The binder covered a surface of mitochondrial adenylate kinase 4 where a helical patch of leucines and isoleucine lies beside a group of arginines, with loops and short strands bordering the site.

Target sequence: MASKLLRAVVLGPPGSGKGTVCERIARSFGLQHLSSGQFLRESLGGGGEAGALAQQYLERGLLVPDHVITRLMVAELEKRREQHWLLDGFPRTLGQAEALDGICQLDLVISLNIPFETLKDRLSARWVHPASGRVYNMDFNPPHTQGVDDLTGEPLVQREDDRPEAVAARLRKYKDAAKPVMELYKSRGILHSFSGTETNKIWPYVYTLLSSRIPPVLPEEEH

The starting design, a three-helix minibinder of 63 residues: MRSYAERRLERFERGGDERYRFMRRLARRMLREVRGLSEEEAVEEYREFLRINRAFQRLVDDF

The two are predicted to dock like this:
């Protein structure tokens, strides 16, 4: 009997810590952590056909359509048909979720449910270097020197859409877009939601879930 | 000698992280476009560059 490859996704709003959770899972279970943001950055920089199309939308000030984003993501996942993987940040819409169905059968979806006030606090700690767009978080990805960009030494600023009233609108928009995606995965019995304010408090439950699907390579108490 | 917009685009193109290769390439192209423009026109092109950069950041940063 051939071993079944694990295909998993971690979803959550900005500030939820999904990248941190993904890194802990990847280390504990020997999985490949796939960042949707990294794939999109590389695809836009790499000059492929779908990447060139996405560039055209961006340069014209237009939203990149779901079908273009999906094509970029599917192309990257197709390269990894023969391995376990853990993807964060995709799908973001129902259309994207349905397209992912066309290339694989997801085994589980981990959803991070973080209180609104915790998300607001974390986003207020986010700072950017305006000229380059580099992003820092004073709590879990700080610059080497407070208040300045690591590469240029120029001052960091808070994004205008990280202010409290803008954050509320962004989180509402996230919830609206995520609702049909969560309903889809719940209807398939693969959605697992975890609530909490800190990664360390939800980790034992996430570890238990993953341990039922693949053998760990590190003990649970590892940080 | 060089406009404000030219100096800012040049700094972006030379100081950028490899992860932002798309925006660095765009900065290089826009440098060529602003060299014949008035100061006001060049500033408008640089503002457009910043708008594109913000859209790029939101796309790749899960928002």
């Amino acid at each position: 009997m051939a071993s079944k490859l694990l295909r998993a996704v971690v979803l959550g709003p900005p500030g939820s810590g999904k990248g941190t959770v993904c890194e802990r899972i990847a280390r504990s279970f020997g999985l490949q952590h796939l960042s949707s943001g990294q794939f999109l950055r590389e695809s836009l920089g790499g000059g492929g056909e779908a990447g060139a199309l996405a560039q055209q939308y961006l340069e014209r000030g237009l939203l990149v359509p779901d079908h273009v984003i999906t094509r970029l993501m599917v192309a990257e996942l197709e390269k990894r048909r023969e391995q376990h993987w853990l993807l964060d940040g995709f799908p973001r819409t129902l259309g994207q979720a349905e397209a992912l169905d066309g290339i694989c059968q997801l085994d589980l979806v981990i959803s991070l449910n973080i209180p609104f006030e915790t998300l607001k606090d974390r986003l207020s700690a986010r700072w950017v270097h305006p000229a380059s767009g580099r992003v820092y978080n004073m709590d879990f990805n700080p610059p080497h020197t407070q208040g300045v960009d690591d590469l240029t030494g120029e001052p960091l600023v808070q994004r205008e859409d990280d202010r409290p009233e803008a954050v509320a609108a962004r989180l509402r928009k996230y919830k609206d877009a995520a609702k049909p995606v969560m309903e889809l995965y719940k209807s398939r019995g693969i959605l697992h939601s975890f609530s909490g304010t800190e990664t360390n408090k939800i980790w034992p439950y996430v570890y238990t879930l993953l341990s039922s699907r693949i053998p760990p390579v590190l003990p649970e108490e590892e940080h | 000698m060089r406009s404000y917009a030219e100096r800012r685009l040049e700094r972006f193109e030379r100081g950028g992280d490899e992860r932002y290769r798309f925006m660095r390439r765009l900065a290089r192209r826009m440098l060529r476009e602003v060299r014949g423009l008035s100061e006001e026109e060049a500033v408008e092109e640089y503002r457009e560059f910043l708008r594109i950069n913000r859209a790029f950041q939101r796309l790749v940063d899960d928002f």

All structures and outcomes here were computed, and no binding was measured in an experiment.

The first variant combined L59->V in the binder's third helix with F63->K at its C terminus. L59 had rested against target L40 and I69, with a backbone hydrogen bond to R92, while F63 touched target P14 and R170. The variant was far inferior to the start by the score. It had no reliable placement on the target, perhaps because both substitutions removed hydrophobic surface and the lysine brought positive charge near arginines.

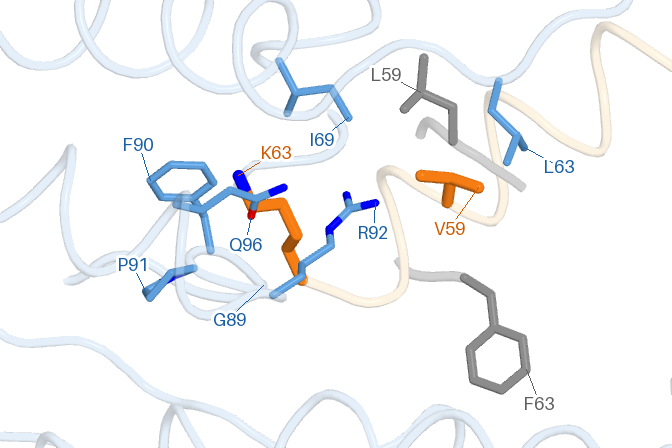
L59->V and F63->K overlaid on the earlier pose near target I69 and R92, with old side chains gray, new ones orange and target residues blue. In every panel, a dashed line is a polar contact in that particular model; the text goes by what most predictions agree on, which may be fewer bonds.

Next came R8->E, Q57->Y and L59->E. Binder R8 had grazed target A131 and E154, Q57 lay against G133, and L59 against L40 and I69. The set was predicted to weaken binding greatly. No dependable complex emerged. A carboxylate on a hydrophobic patch was a plausible cause, though it was not tested alone.

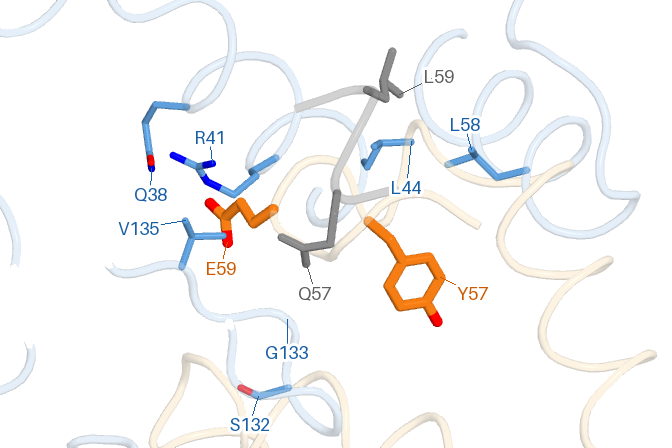
L59->E and Q57->Y overlaid on the earlier pose, with target R41, L44 and G133.

R25->D and I52->W replaced a second-helix arginine that hydrogen-bonded to the backbone of target G45 and a third-helix isoleucine seated on target L58 and E59. The pair came out far behind in the prediction, and its pose was uncertain. Aspartate may have forfeited the hydrogen bond, or tryptophan may have been too bulky.

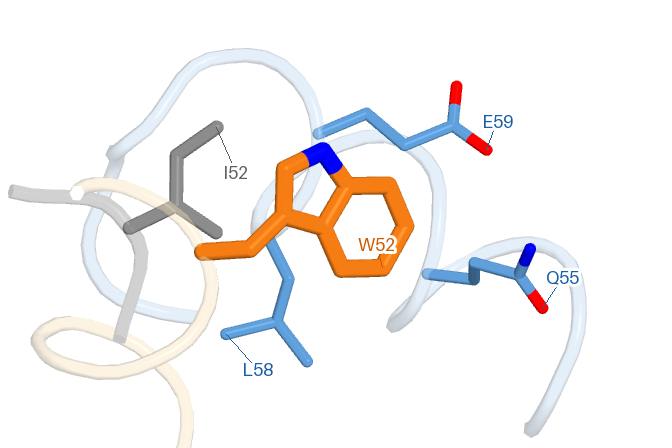
I52->W beside target Q55, L58 and E59.

F63->Y added a hydroxyl to the terminal ring that had touched target P14 and R170. It was predicted to strengthen binding and became the running best. The ring now lay among target S36, L40, I69, M73 and R92 and hydrogen-bonded to Q96, suggesting a pocket suited to an aromatic with a polar tip. Its neighbours adjusted: binder D61 traded its salt bridge with target R41 for R126 and R170, and the backbone bond to target R92 passed from binder L59 to D62.

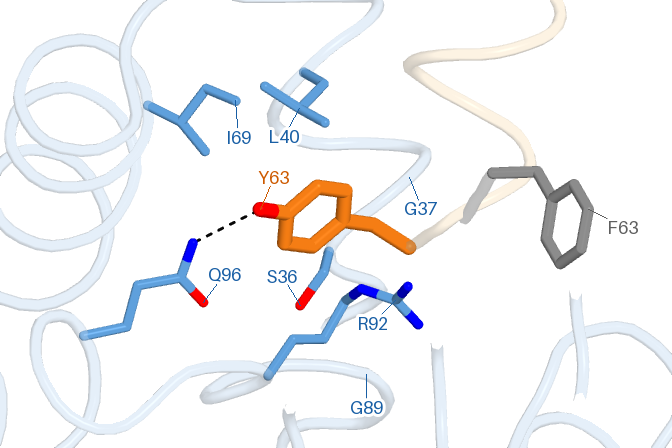
F63->Y among target L40, I69, R92 and Q96, with the old binder overlaid on the new pose.

I52->T altered the binder isoleucine that now leaned on target E59. This was predicted to diminish binding sharply, leaving no trustworthy pose. Threonine keeps the branched shape but is smaller and more polar, so the position probably depended on nonpolar bulk.

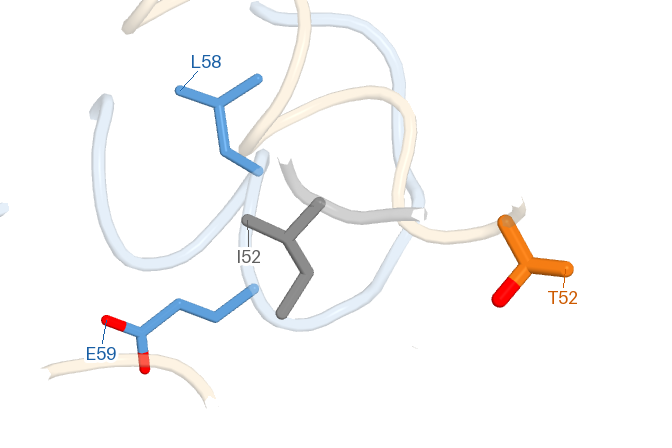
I52->T overlaid on the earlier pose beside target L58 and E59.

In the binder's second helix, F22->T removed a ring lying across target L44, Q55 and L58, and R29->N removed the salt-bridge partner of target E59. The variant was far inferior by the score. It could not be placed with confidence, and either loss might have been responsible.

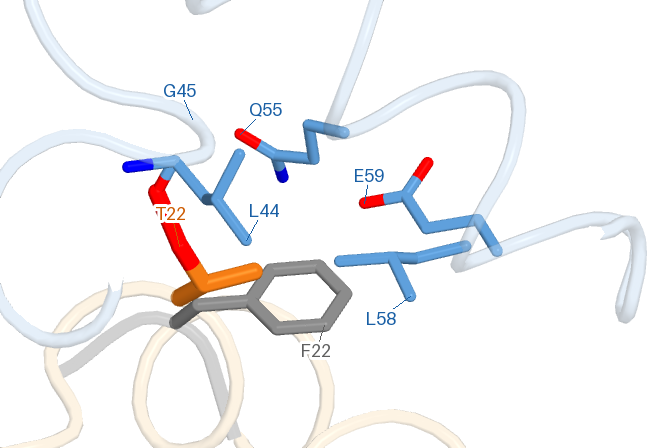
F22->T facing target L44, Q55 and L58.

G15->E gave a side chain to a first-helix glycine that only brushed target R134. The prediction was essentially unchanged, and the substitution was not kept. E15 made a backbone hydrogen bond with R134 and binder R11 reached target T152, while Y63 lost touch with target M73. These shifts may have been minor or cancelled out.

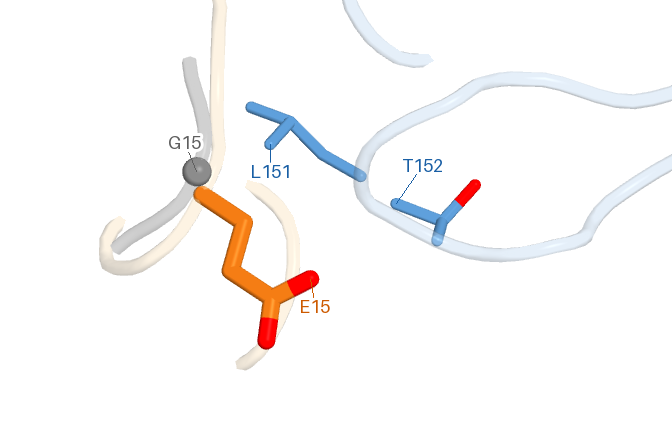
G15->E with target L151 and T152.

R19->E and Y20->H changed the loop between the binder's first two helices, where R19 sat near the like-charged target R41 and Y20 touched target G133. The pair came out ahead in the prediction and was carried forward. E19 hydrogen-bonded to target Q38, although it approached the acidic E42, and H20 met target R41 and bonded to the backbone of S132. Relief of repulsion from R41 or the new hydrogen bonds could explain the gain.

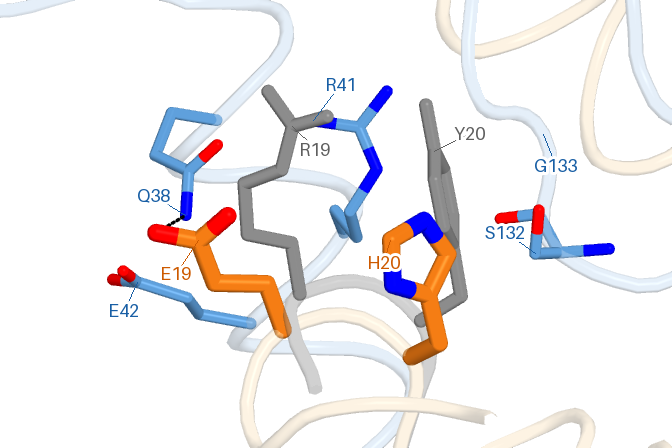
R19->E and Y20->H near target Q38, R41, E42 and S132.

I52->T was then paired with A55->N in the third helix. Binder I52 had contacted target E59, and A55 had scarcely reached L58. Predicted binding weakened greatly, with no settled pose. Since I52->T had done the same alone, this said little about the asparagine.

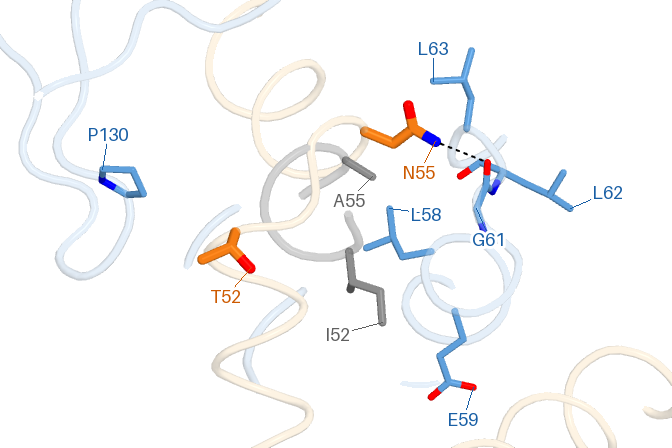
A55->N and I52->T near target L58, E59 and G61.

L59->V shortened the binder leucine touching target I69, while D61->E lengthened the aspartate salt-bridged to target R126, R159 and R170. The variant fell far behind the running best in the prediction and lacked a reliable placement. Both substitutions preserved chemical character, which suggested that length or shape mattered at one or both positions.

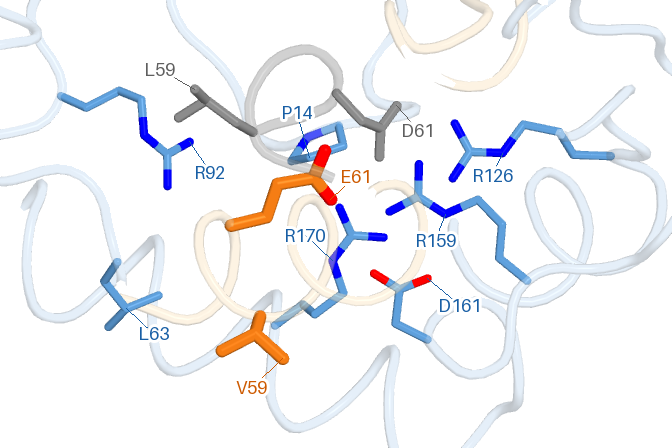
D61->E and L59->V overlaid on the earlier pose, with target R92, R126, R159 and R170.

F12->H replaced a first-helix ring resting on target A131 and S132, and G16->F replaced a loop glycine with no consistent target contact. Together they were predicted to boost binding, and both joined the running best. H12 stayed against A131 and hydrogen-bonded to its backbone, while F16 covered S132. Farther off, binder L59 gained target V64 and V60 regained L40, though some contacts lapsed, including the E19 bond to target Q38. Fuller coverage of the target loop may have helped.

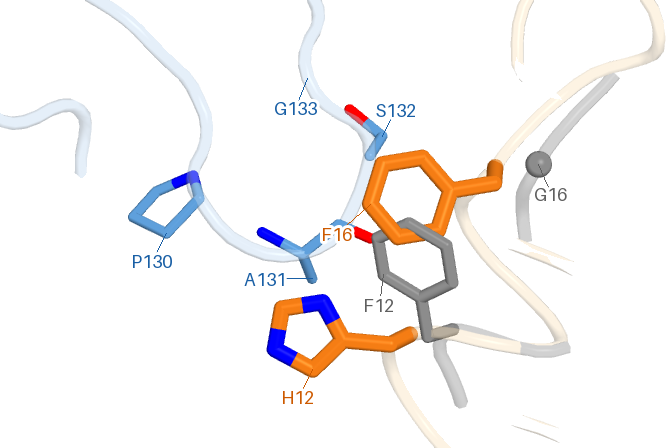
F12->H and G16->F beside target A131 and S132.

E48->L and D61->E came next, both in the third helix. Binder E48 had skimmed target E59, while D61 now formed salt bridges with target R41 and R159 and a backbone hydrogen bond with R126. The variant was inferior by the score and was dropped. L48 remained marginal. E61 kept R41 and touched target V135 but lost R159 and R126, and binder D62 now lay near both R159 and the like-charged target D161. The longer acid may have fitted this charged network less well.

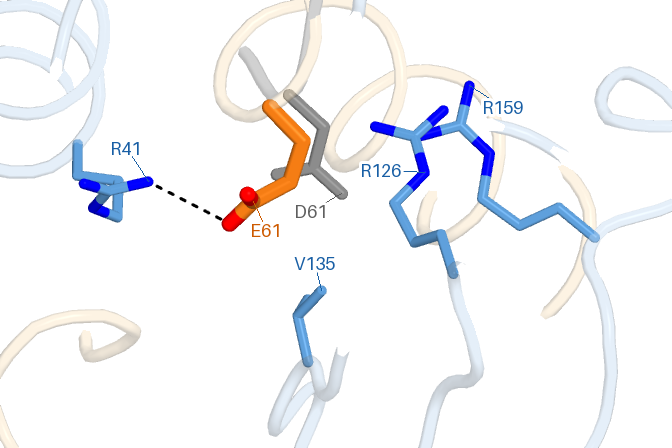
D61->E among target R41, R126, V135 and R159.

E48->L was also tried with A55->N and F56->Y. Binder E48 and A55 had made only glancing contact with target E59 and L58 respectively, whereas F56 lay against R41, L44 and L58. This variant was superior by the score and became the running best. N55 hydrogen-bonded to the backbone of target G61 and touched L63, Y56 retained only L44, and L48 stayed peripheral. Binder R51 also reached target G61, and N53 bonded to the backbone of P130. The added backbone bonds were a plausible reason, but no single substitution could take the credit.

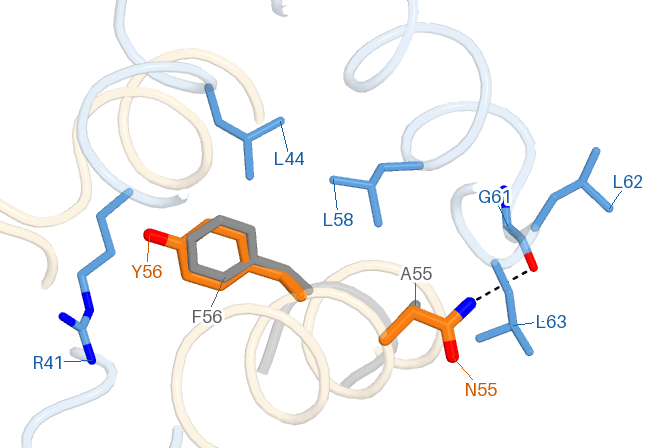
F56->Y and A55->N with target L44, L58, G61 and L63.

G15->E was combined with I52->T on this design, where binder G15 lightly touched target A131, S132 and R134, and I52 sat on L58 and E59. The pair was predicted to diminish binding severely. No convincing pose remained, probably because of the threonine, as G15->E had been neutral earlier.

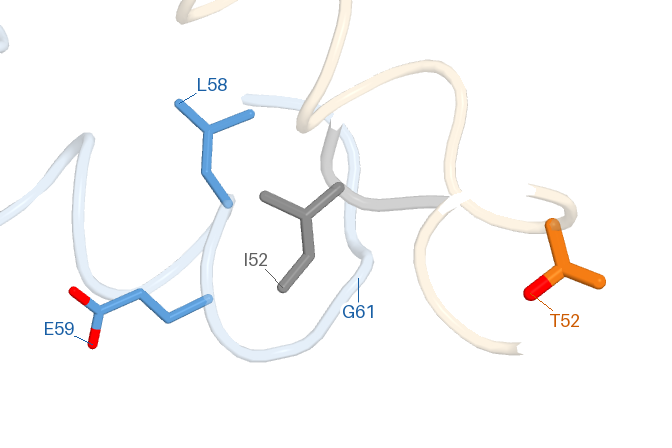
I52->T from the paired variant, overlaid on the earlier pose near target L58, E59 and G61.

I52->T was then made alone, changing the same contact with target L58 and E59. It came out far behind in the prediction. The pose was again uncertain, suggesting that the contacts gained elsewhere could not substitute for this isoleucine.

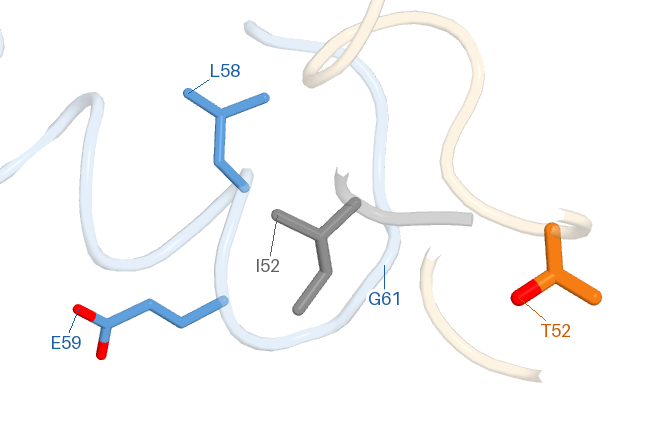
I52->T alone, overlaid on the earlier pose beside target L58, E59 and G61.

The best design overall carried F12->H, G16->F, R19->E, Y20->H, E48->L, A55->N, F56->Y and F63->Y. It was far superior to the start by the score, with a confidently predicted interface.

Its sequence: MRSYAERRLERHERGFDEEHRFMRRLARRMLREVRGLSEEEAVEEYRLFLRINRNYQRLVDDY

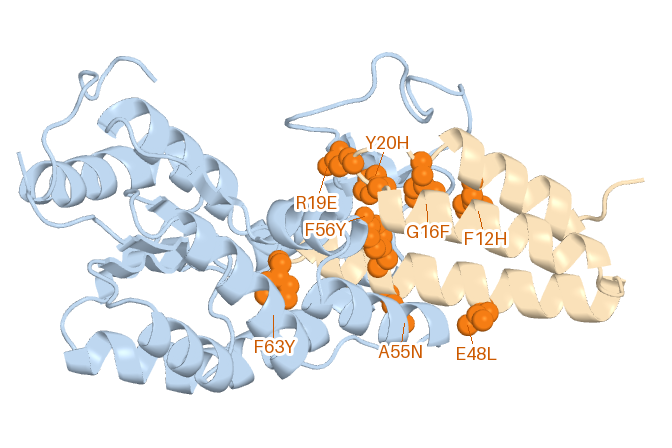
The final complex, with the target pale blue, the binder pale orange and side chains that differ from the start as orange spheres.

The predictions favored a binder with hydrophobic side chains on the target's helical patch: I52 on target L58 and E59, F22 on L44 and L58, and L59 on L40, V64 and I69. The evidence was firmest for I52, because the other two were only changed alongside other positions. At binder position 63 they favored tyrosine, with its ring against target L40 and I69 and a hydrogen bond to Q96, the only gain traced to a single substitution.

Around this core, the favored design met target arginines with acids, setting binder E19 and D61 against R41 and D62 against R126, R159 and R170. Binder R29 paired with target E59, N55 bonded to the backbone of target G61, and the H12 and F16 rings covered the target loop at A131 and S132, though their separate contributions were not resolved. The clearest thing to avoid was threonine at binder position 52. On the weaker evidence of combined substitutions, the predictions also disfavored tryptophan there, valine or glutamate at 59, glutamate at 61, lysine at 63, and loss of F22, R25 or R29 from the second helix.